# Minibinder mutations against a Paenibacillus response regulator

The target is a response regulator from Paenibacillus, possibly a single domain of the full protein.

Target sequence: MLVLKKKLLIVDDQYAIRKLLEEMFRSEDYETFEACNGEQALQLLDQEAPDLVLLDMKMPGLSGLELIDMIGQRERKTIVVVITAYKELELVQRTNQFEPTMEFAKPFDIYEVKDAVRDLLHMDAVVI

Starting 89-residue minibinder: RPPPRGIPRSTRARILDLARSGDLNEAIRQALRSYRDEGASFEYVKNFVLQLVVTTGQEDKLDAATRRLVEAVRADDKDEVLRRLDALQ

Co-folded model of the target and the binder:
């Protein structure tokens, strides 16, 4: 039986950030999909059923907060990891009905994000 | 294995302070010096520098020397990065 790759959806309106994240996860273990706005993200959620979403909170149009709630309302459970600008962390309270699984600030530590994604997806990269 | 070496915490804090105060040229240079002088991995520093550039939106405001450093970083040209850092003294 073939081992299926984990599907990651990257949602960020900044092309350079999407490329950095895509390059971070380029491997046999991951298949990545990219969305530059919330509408594209919703389409890919339906079409590809990603295992995890890497999501920027600040986007034109549908906000990251709105997207988190829409993801959480779906029957399929999708892990949500927020990566957001440093200044957005000044917001003390989130009013979402659904909370992201984890949050990182930009500039993020690439190794911390990679390790977190692997752990959240329960991937065993090392076999004893 | 052990994770690749990152930028030391005190150095990273100083770099972020420089970026917040509007001195992006120096923030980038100090990040690259962490690769040269403090054992930070190039992959870590490359990602950190490129995120600084994108997050601030101020790449067009970099001085010429720093712009050439960023171009070398994008090209994965470690030798050019080191050469240009040394030229800046």
């Amino acid at each position: 039986m073939l081992v299926l790759k984990k599907k990651l959806l990257i949602v960020d309106d900044q092309y350079a950030i999407r490329k950095l994240l895509e390059e971070m996860f380029r491997s046999e273990d991951y298949e990545t999909f990219e969305a530059c706005n919330g509408e594209q993200a919703l389409q890919l959620l339906d079409q590809e059923a990603p295992d995890l979403v890497l999501l920027d909170m600040k986007m034109p149009g549908l906000s990251g907060l709105e997207l988190i709630d829409m993801i959480g309302q779906r029957e399929r459970k999708t892990i949500v990891v927020v990566i957001t600008a440093y200044k957005e962390l000044e917001l003390v309270q989130r009013t979402n009905q659904f909370e992201p699984t984890m949050e990182f600030a930009k500039p993020f530590d690439i190794y911390e994000v990679k390790d977190a994604v692997r752990d959240l997806l329960h991937m065993d990269a090392v076999v004893i | 294995r052990p994770p690749p070496r990152g930028i030391p915490r005190s150095t990273r804090a100083r770099i972020l302070d420089l970026a917040r105060s509007g001195d992006l040229n120096e923030a980038i240079r100090q990040a690259l010096r962490s690769y040269r002088d403090e054992g930070a991995s190039f992959e870590y520093v490359k990602n950190f520098v490129l995120q600084l550039v994108v997050t601030t939106g101020q790449e067009d405001k970099l001085d010429a020397a720093t712009r050439r450093l960023v171009e070398a970083v994008r090209a994965d040209d470690k030798d050019e990065v080191l050469r240009r850092l040394d030229a800046l003294q």

The target site comprised a stretch around Gln14, Ala16, Ile17 and Leu20, and another running from Lys106 through Tyr111 to Lys114 and Asp115. Every structure and binding outcome here was computed, and none was measured. Each variant was built on the running best, initially the starting design, and was discarded unless noted.

## E43A and Y44F

Binder Glu43 and Tyr44, both in helix 3, lay against target Tyr111. Glu43 also hydrogen-bonded to it and touched Ile110, while Tyr44 hydrogen-bonded to Asp109. Versus the running best, the variant was predicted to bind worse. It could not be placed reliably on the target. Removing two hydrogen-bonding groups together may have loosened this end of the interface.

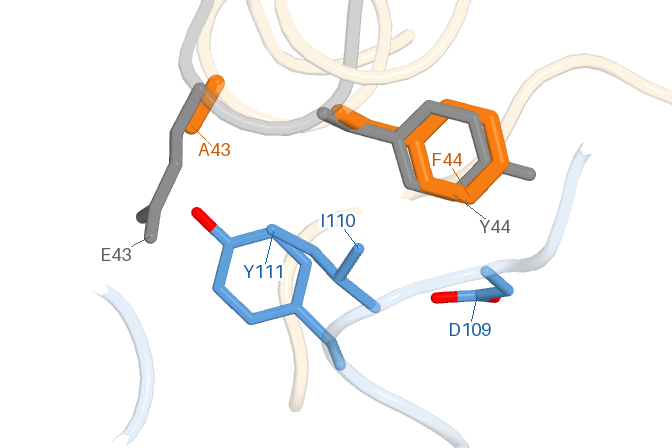
Y44F and E43A by target Asp109, Ile110 and Tyr111, with old side chains gray, new ones orange and target residues blue. Only one of the repeated predictions is pictured each time, with dashes for its possible hydrogen bonds; a bond that most other predictions lack is treated as absent in the text.

## N47E and V54I

In helix 3, Asn47 contacted target Leu20 and Ile110, and Val54 met Gln14, Ala16 and Ile17. Under these mutations, predicted affinity hardly moved. The binder shifted, leaving Glu47 only grazing its neighbors and Ile54 on Ala16 and Ile17 without the backbone hydrogen bond to Gln14. New packing by binder Gln51 and Leu52 may have offset the losses.

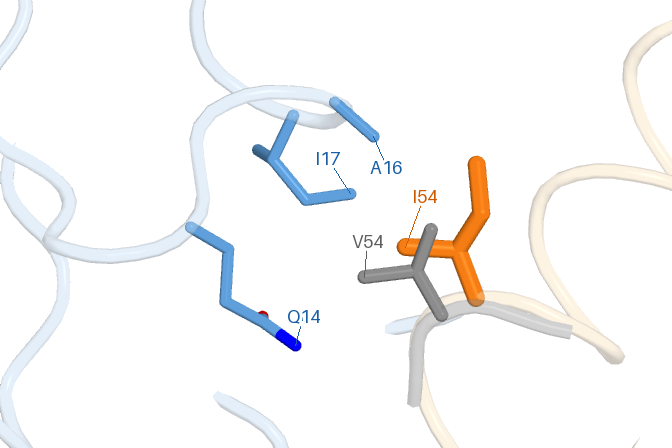
V54I near target Gln14, Ala16 and Ile17.

## R20L and E43A

Binder Arg20, in helix 1, only brushed target Tyr86, while Glu43 engaged Ile110 and Tyr111. Predicted binding by this variant trailed that of the running best. No dependable complex emerged. This second setback involving E43A suggested that alanine was too small there, although the mutation was never tested alone.

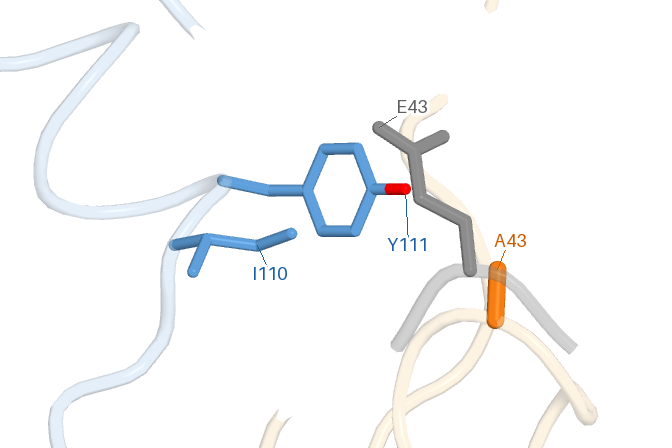
E43A near target Ile110 and Tyr111.

## L16F and Q51M

Leu16 in helix 1 and Gln51 in helix 3 both rested on target Pro107, and Gln51 also touched Phe108 and hydrogen-bonded to its backbone. Modelling suggested essentially unchanged binding. In a shifted pose, Phe16 spread across Pro107, Phe108 and Asp109, while Met51 kept only the packing on Phe108. The larger ring perhaps compensated for the lost hydrogen bond.

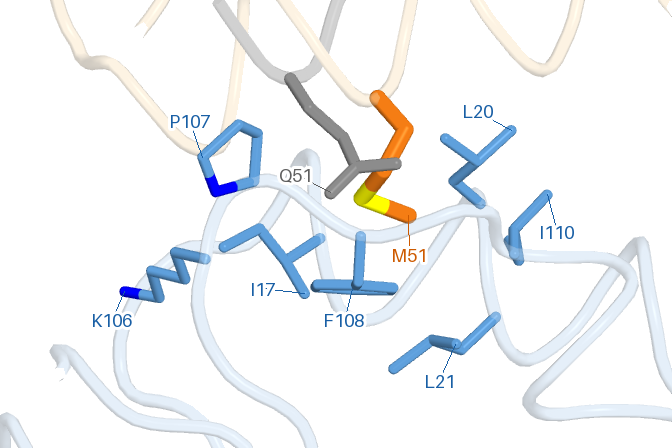
Q51M among target Ile17, Leu20, Pro107 and Phe108.

## P3H and T55I

Pro3, in the binder's N-terminal loop, had no stable target contact, and Thr55 in helix 3 just reached target Lys106. The predicted binding outlook was strongly positive, and this variant became the running best. Ile55 packed against Lys106 and Pro107, and binder Arg12 gained a hydrogen bond to the Pro107 backbone, though Glu43 lost its bond to Tyr111. Isoleucine plausibly suited the proline ring and the lysine's hydrocarbon stem better than polar threonine. His3 showed no lasting contact here, but its contribution could not be separated.

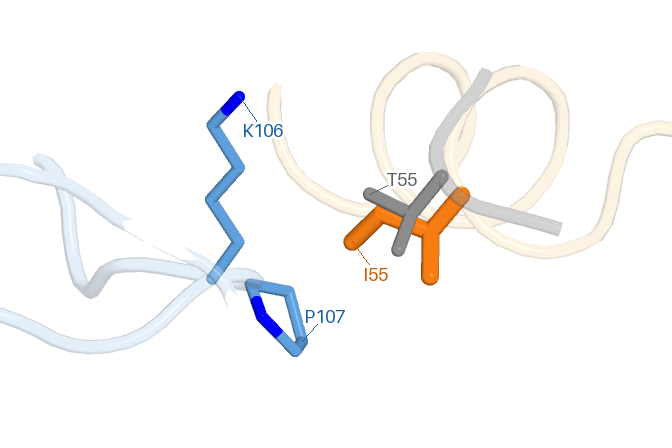
T55I beside target Lys106 and Pro107.

## G6F, N47K and L50V

Gly6 in the N-terminal loop skimmed target Tyr111, while Asn47 and Leu50 in helix 3 contacted Ile110 and Leu20, respectively. Versus the running best, the variant was predicted to bind far worse. Its position on the target was uncertain. A charge beside hydrophobic Ile110, a shorter reach toward Leu20 or a bulky ring in the loop could each have contributed.

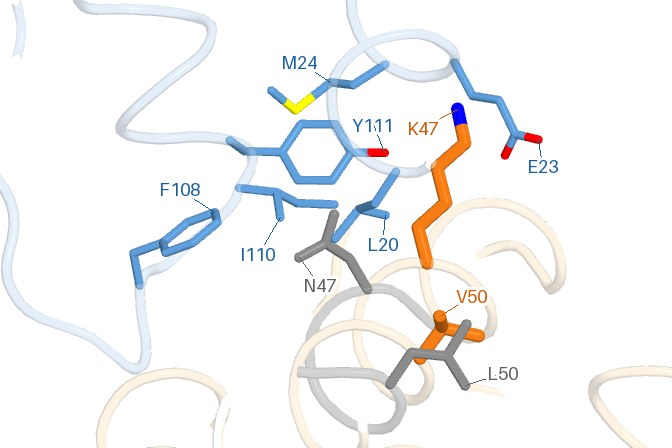
N47K and L50V with target Leu20, Ile110 and nearby residues.

## Y44F, N47Y and L52V

Binder Tyr44 hydrogen-bonded to target Asp109 and touched Ile110 and Tyr111, Asn47 met Ile110, and Leu52 in helix 3 grazed Pro107. Under these mutations, computed affinity fell sharply. Phe44 retained only Tyr111, and Val52 remained peripheral. Tyr47 reached Leu20, Glu23, Met24 and Ile110, but that broader contact apparently did not make up for the losses, which included Arg12's hydrogen bond.

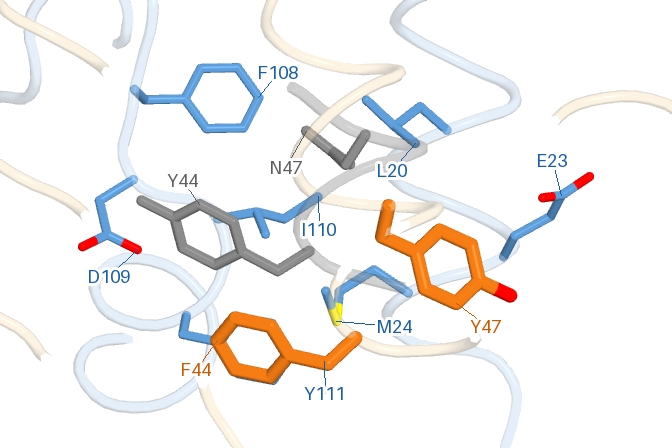
N47Y and Y44F with target Leu20, Glu23, Met24 and Asp109 to Tyr111.

## Y44F and L50Y

Binder Tyr44 donated its hydrogen bond to target Asp109, and Leu50 lay on Leu20. Predicted binding by this variant fell far behind that of the running best. Phe44 still touched Asp109 and Tyr111, but without the hydrogen bond. Tyr50 added a bond to the Ala16 backbone, while binder Arg12 and Ser41 lost theirs. All three variants containing Y44F had fared worse, implicating the missing hydroxyl without isolating it.

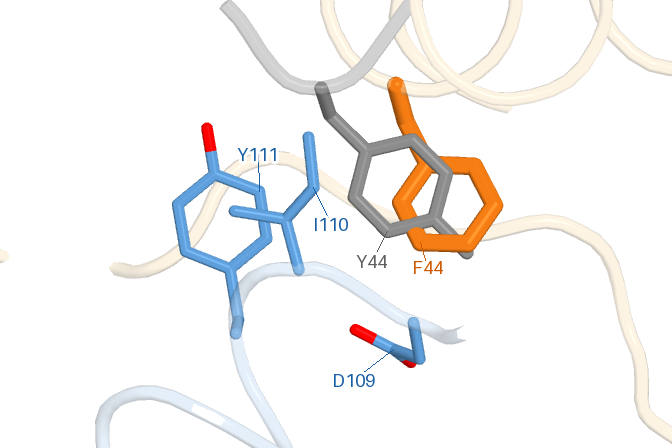
Y44F near target Asp109, Ile110 and Tyr111.

## S41W and Y44W

Ser41, in the loop before helix 3, hydrogen-bonded to target Tyr111, and Tyr44 spanned Asp109 to Tyr111. Modelling suggested much poorer binding. Trp44 preserved a hydrogen bond to Asp109, but Trp41 found no stable partner, and binder Glu43 lost both its Ile110 contact and a salt bridge to Lys114. The two large rings may have fitted this corner badly, and a bond to Asp109 was evidently insufficient by itself.

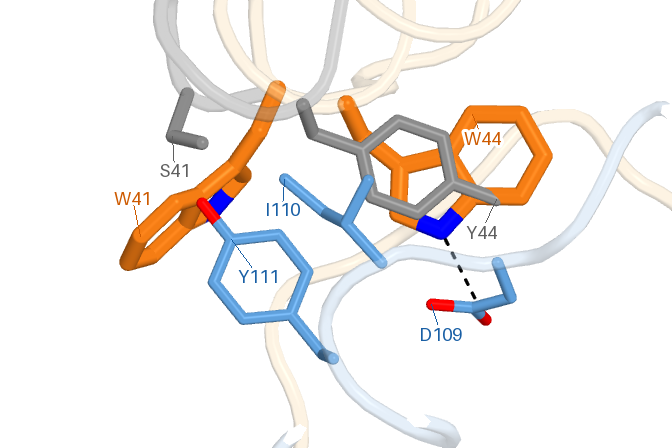
Y44W and S41W near target Asp109, Ile110 and Tyr111.

## L16I, F48K and I55Q

Binder Leu16, Phe48 in helix 3 and Ile55 all converged on target Pro107, with Ile55 also touching Lys106. The predicted binding outlook was strongly negative. The model yielded no trustworthy arrangement. Bringing in charged lysine and polar glutamine probably dismantled the hydrophobic cluster around the proline.

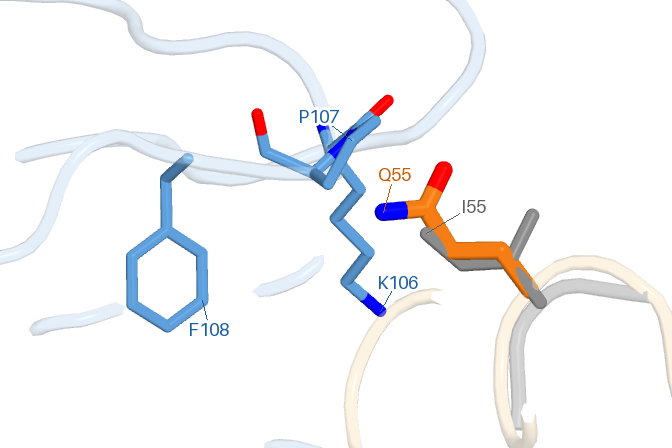
I55Q near target Lys106, Pro107 and Phe108, with the variant overlaid on the earlier design's pose.

## R12I and N47F

Arg12 in helix 1 hydrogen-bonded to the backbone of target Pro107, and Asn47 contacted Ile110. Versus the running best, the variant was expected to bind far worse. It had no well-defined binding mode. Isoleucine could not supply the hydrogen bond, and phenylalanine, like the earlier tyrosine, may have been too bulky at position 47.

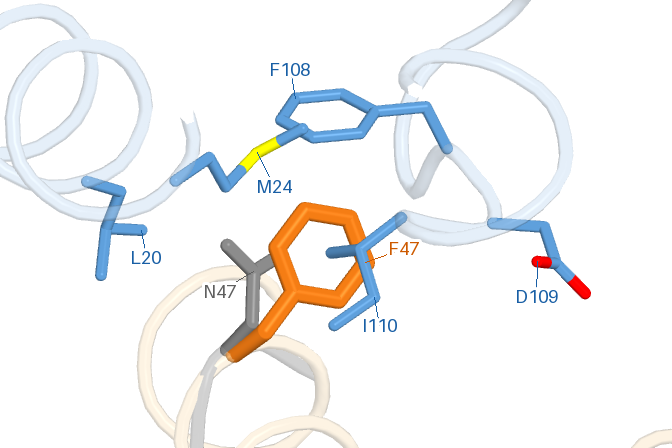
N47F near target Leu20, Met24 and Ile110, with the variant superimposed on the earlier design's pose.

## R1S and V54A

Binder Arg1 had no persistent target contact, and Val54 pressed against target Gln14 and Ile17. Under these mutations, predicted affinity rose, and the variant became the running best. Ala54 kept the Ile17 contact and restored the backbone hydrogen bond to Gln14 seen in the starting design. A smaller side chain may have let the helix settle closer. Ser1 stayed clear of the target, making V54A the likelier contributor.

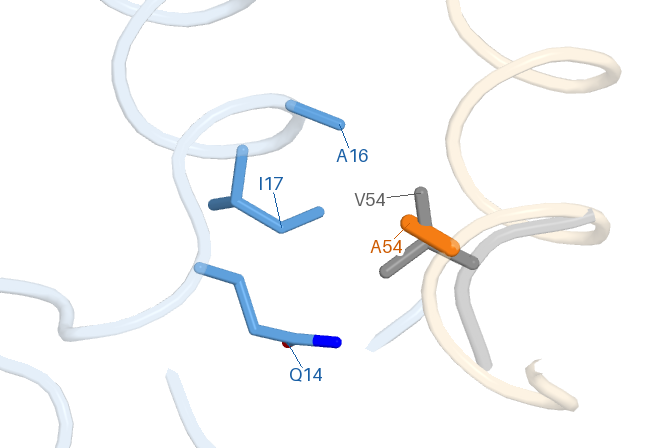
V54A near target Gln14, Ala16 and Ile17.

## S41M, L50A and L52D

Binder Ser41 hydrogen-bonded to target Tyr111, Leu50 covered Leu20, and Leu52 lightly touched Pro107. Predicted binding by this variant lagged far behind that of the running best. No convincing complex formed in the model. The mutations removed a hydroxyl, trimmed a hydrophobic contact and put a charge near the proline, any of which could have mattered.

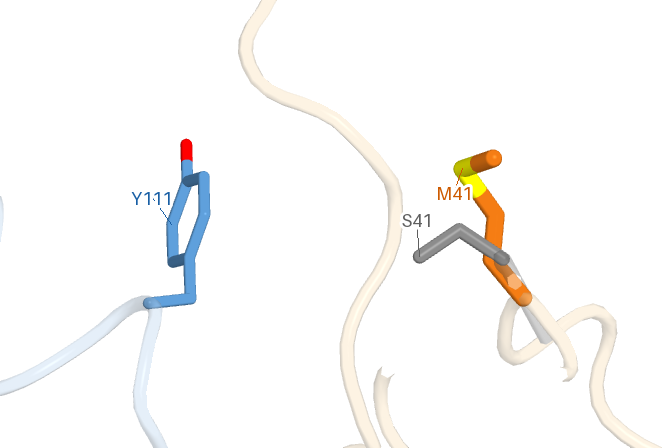
S41M beside target Tyr111.

## S21A, L50I and D86N

Binder Ser21 in helix 1 and Asp86 in helix 5 made no regular target contact, while Leu50 sat on target Leu20. Modelling suggested poorer binding. Ile50 still met Leu20, and Ala21 and Asn86 stayed off the interface. Binder Gln51 gained packing, but His3, Ser41 and Glu43 lost contacts with Asp115, Tyr111 and Ile110, respectively. The contacts did not reveal which mutation caused these distant changes.

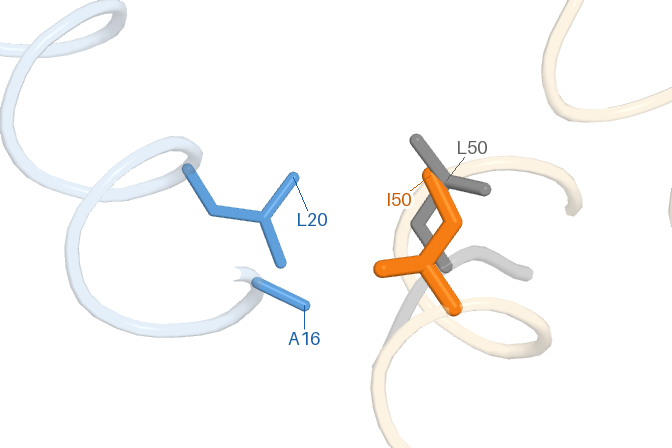
L50I near target Ala16 and Leu20.

## N47S, F48W and L50I

Along helix 3, Asn47 touched target Ile110, Phe48 touched Pro107 and Leu50 touched Leu20. The predicted binding outlook was positive, and this variant became the running best. Trp48 kept the proline contact and added a hydrogen bond to the Phe108 backbone, presumably through the ring NH that phenylalanine lacks. Ser47 met both Leu20 and Ile110, Ile50 moved to Ala16, and binder Gln51 reached Leu20.

Arg12's hydrogen bond disappeared, so it seemed dispensable here. Since L50I had also appeared in a poorer variant, the small serine and the tryptophan were the more plausible sources of the gain.

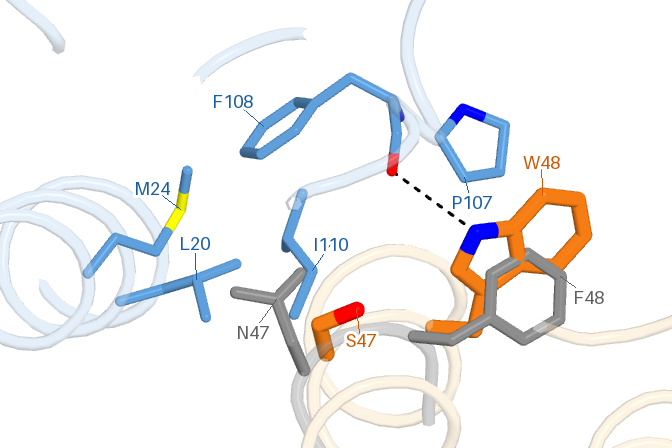
N47S and F48W with target Leu20, Pro107, Phe108 and Ile110.

## H3Q, L16S and E43L

Binder His3 by now lay against target Tyr111 and Asp115, hydrogen-bonding to the latter, while Leu16 contacted Pro107 and Glu43 contacted Ile110. Versus the running best, the variant was predicted to bind far worse. Gln3 only skimmed Asp115, Ser16 lost the proline, and Trp48 lost its hydrogen bond. Leu43 touched Glu23 and Ile110, and target Glu23 gained a salt bridge to binder Lys46 but also came near the like-charged Asp76. Weaker support around Pro107 and Asp115 probably outweighed the additions.

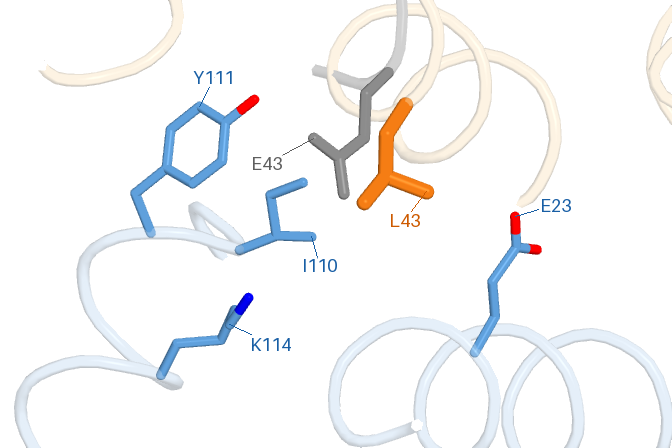
E43L with target Glu23, Ile110, Tyr111 and Lys114.

## What the predictions favor

The best design overall came from the N47S, F48W and L50I variant and also carried R1S, P3H, V54A and T55I. It had a confidently modelled interface and was predicted to bind far better than the start.

Final sequence: SPHPRGIPRSTRARILDLARSGDLNEAIRQALRSYRDEGASFEYVKSWVIQLVAITGQEDKLDAATRRLVEAVRADDKDEVLRRLDALQ

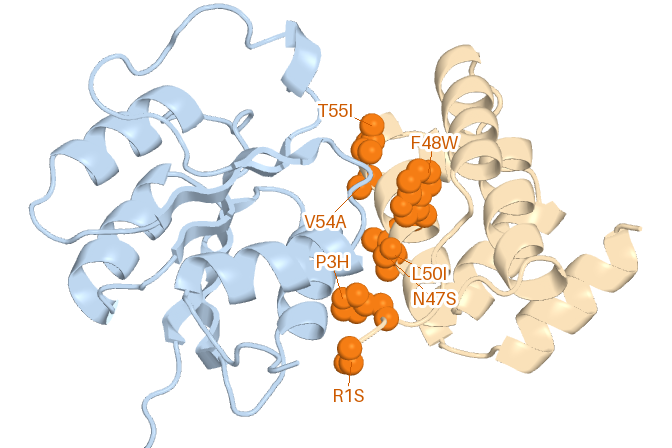
The final complex, with the target pale blue, the binder pale orange and side chains differing from the start as orange spheres.

The predictions favored a hydrophobic cluster around target Pro107, supplied by binder Leu16, Trp48 and Ile55, with Trp48 and Gln51 hydrogen-bonding to the Phe108 backbone. At the polar end they favored Tyr44 against Asp109, Ser41 against Tyr111 and His3 against Asp115, with Pro4 and Glu43 packing alongside. Small residues suited position 47, by target Leu20 and Ile110, and position 54, by Gln14 and Ile17. Position 50 accommodated leucine or isoleucine.

The changes to avoid appeared to be losing the Tyr44 hydroxyl, enlarging Ser41, shrinking Glu43 or position 50, putting lysine or an aromatic ring at 47, and making the proline cluster polar. Because every variant combined mutations, these single-position preferences remained inferences.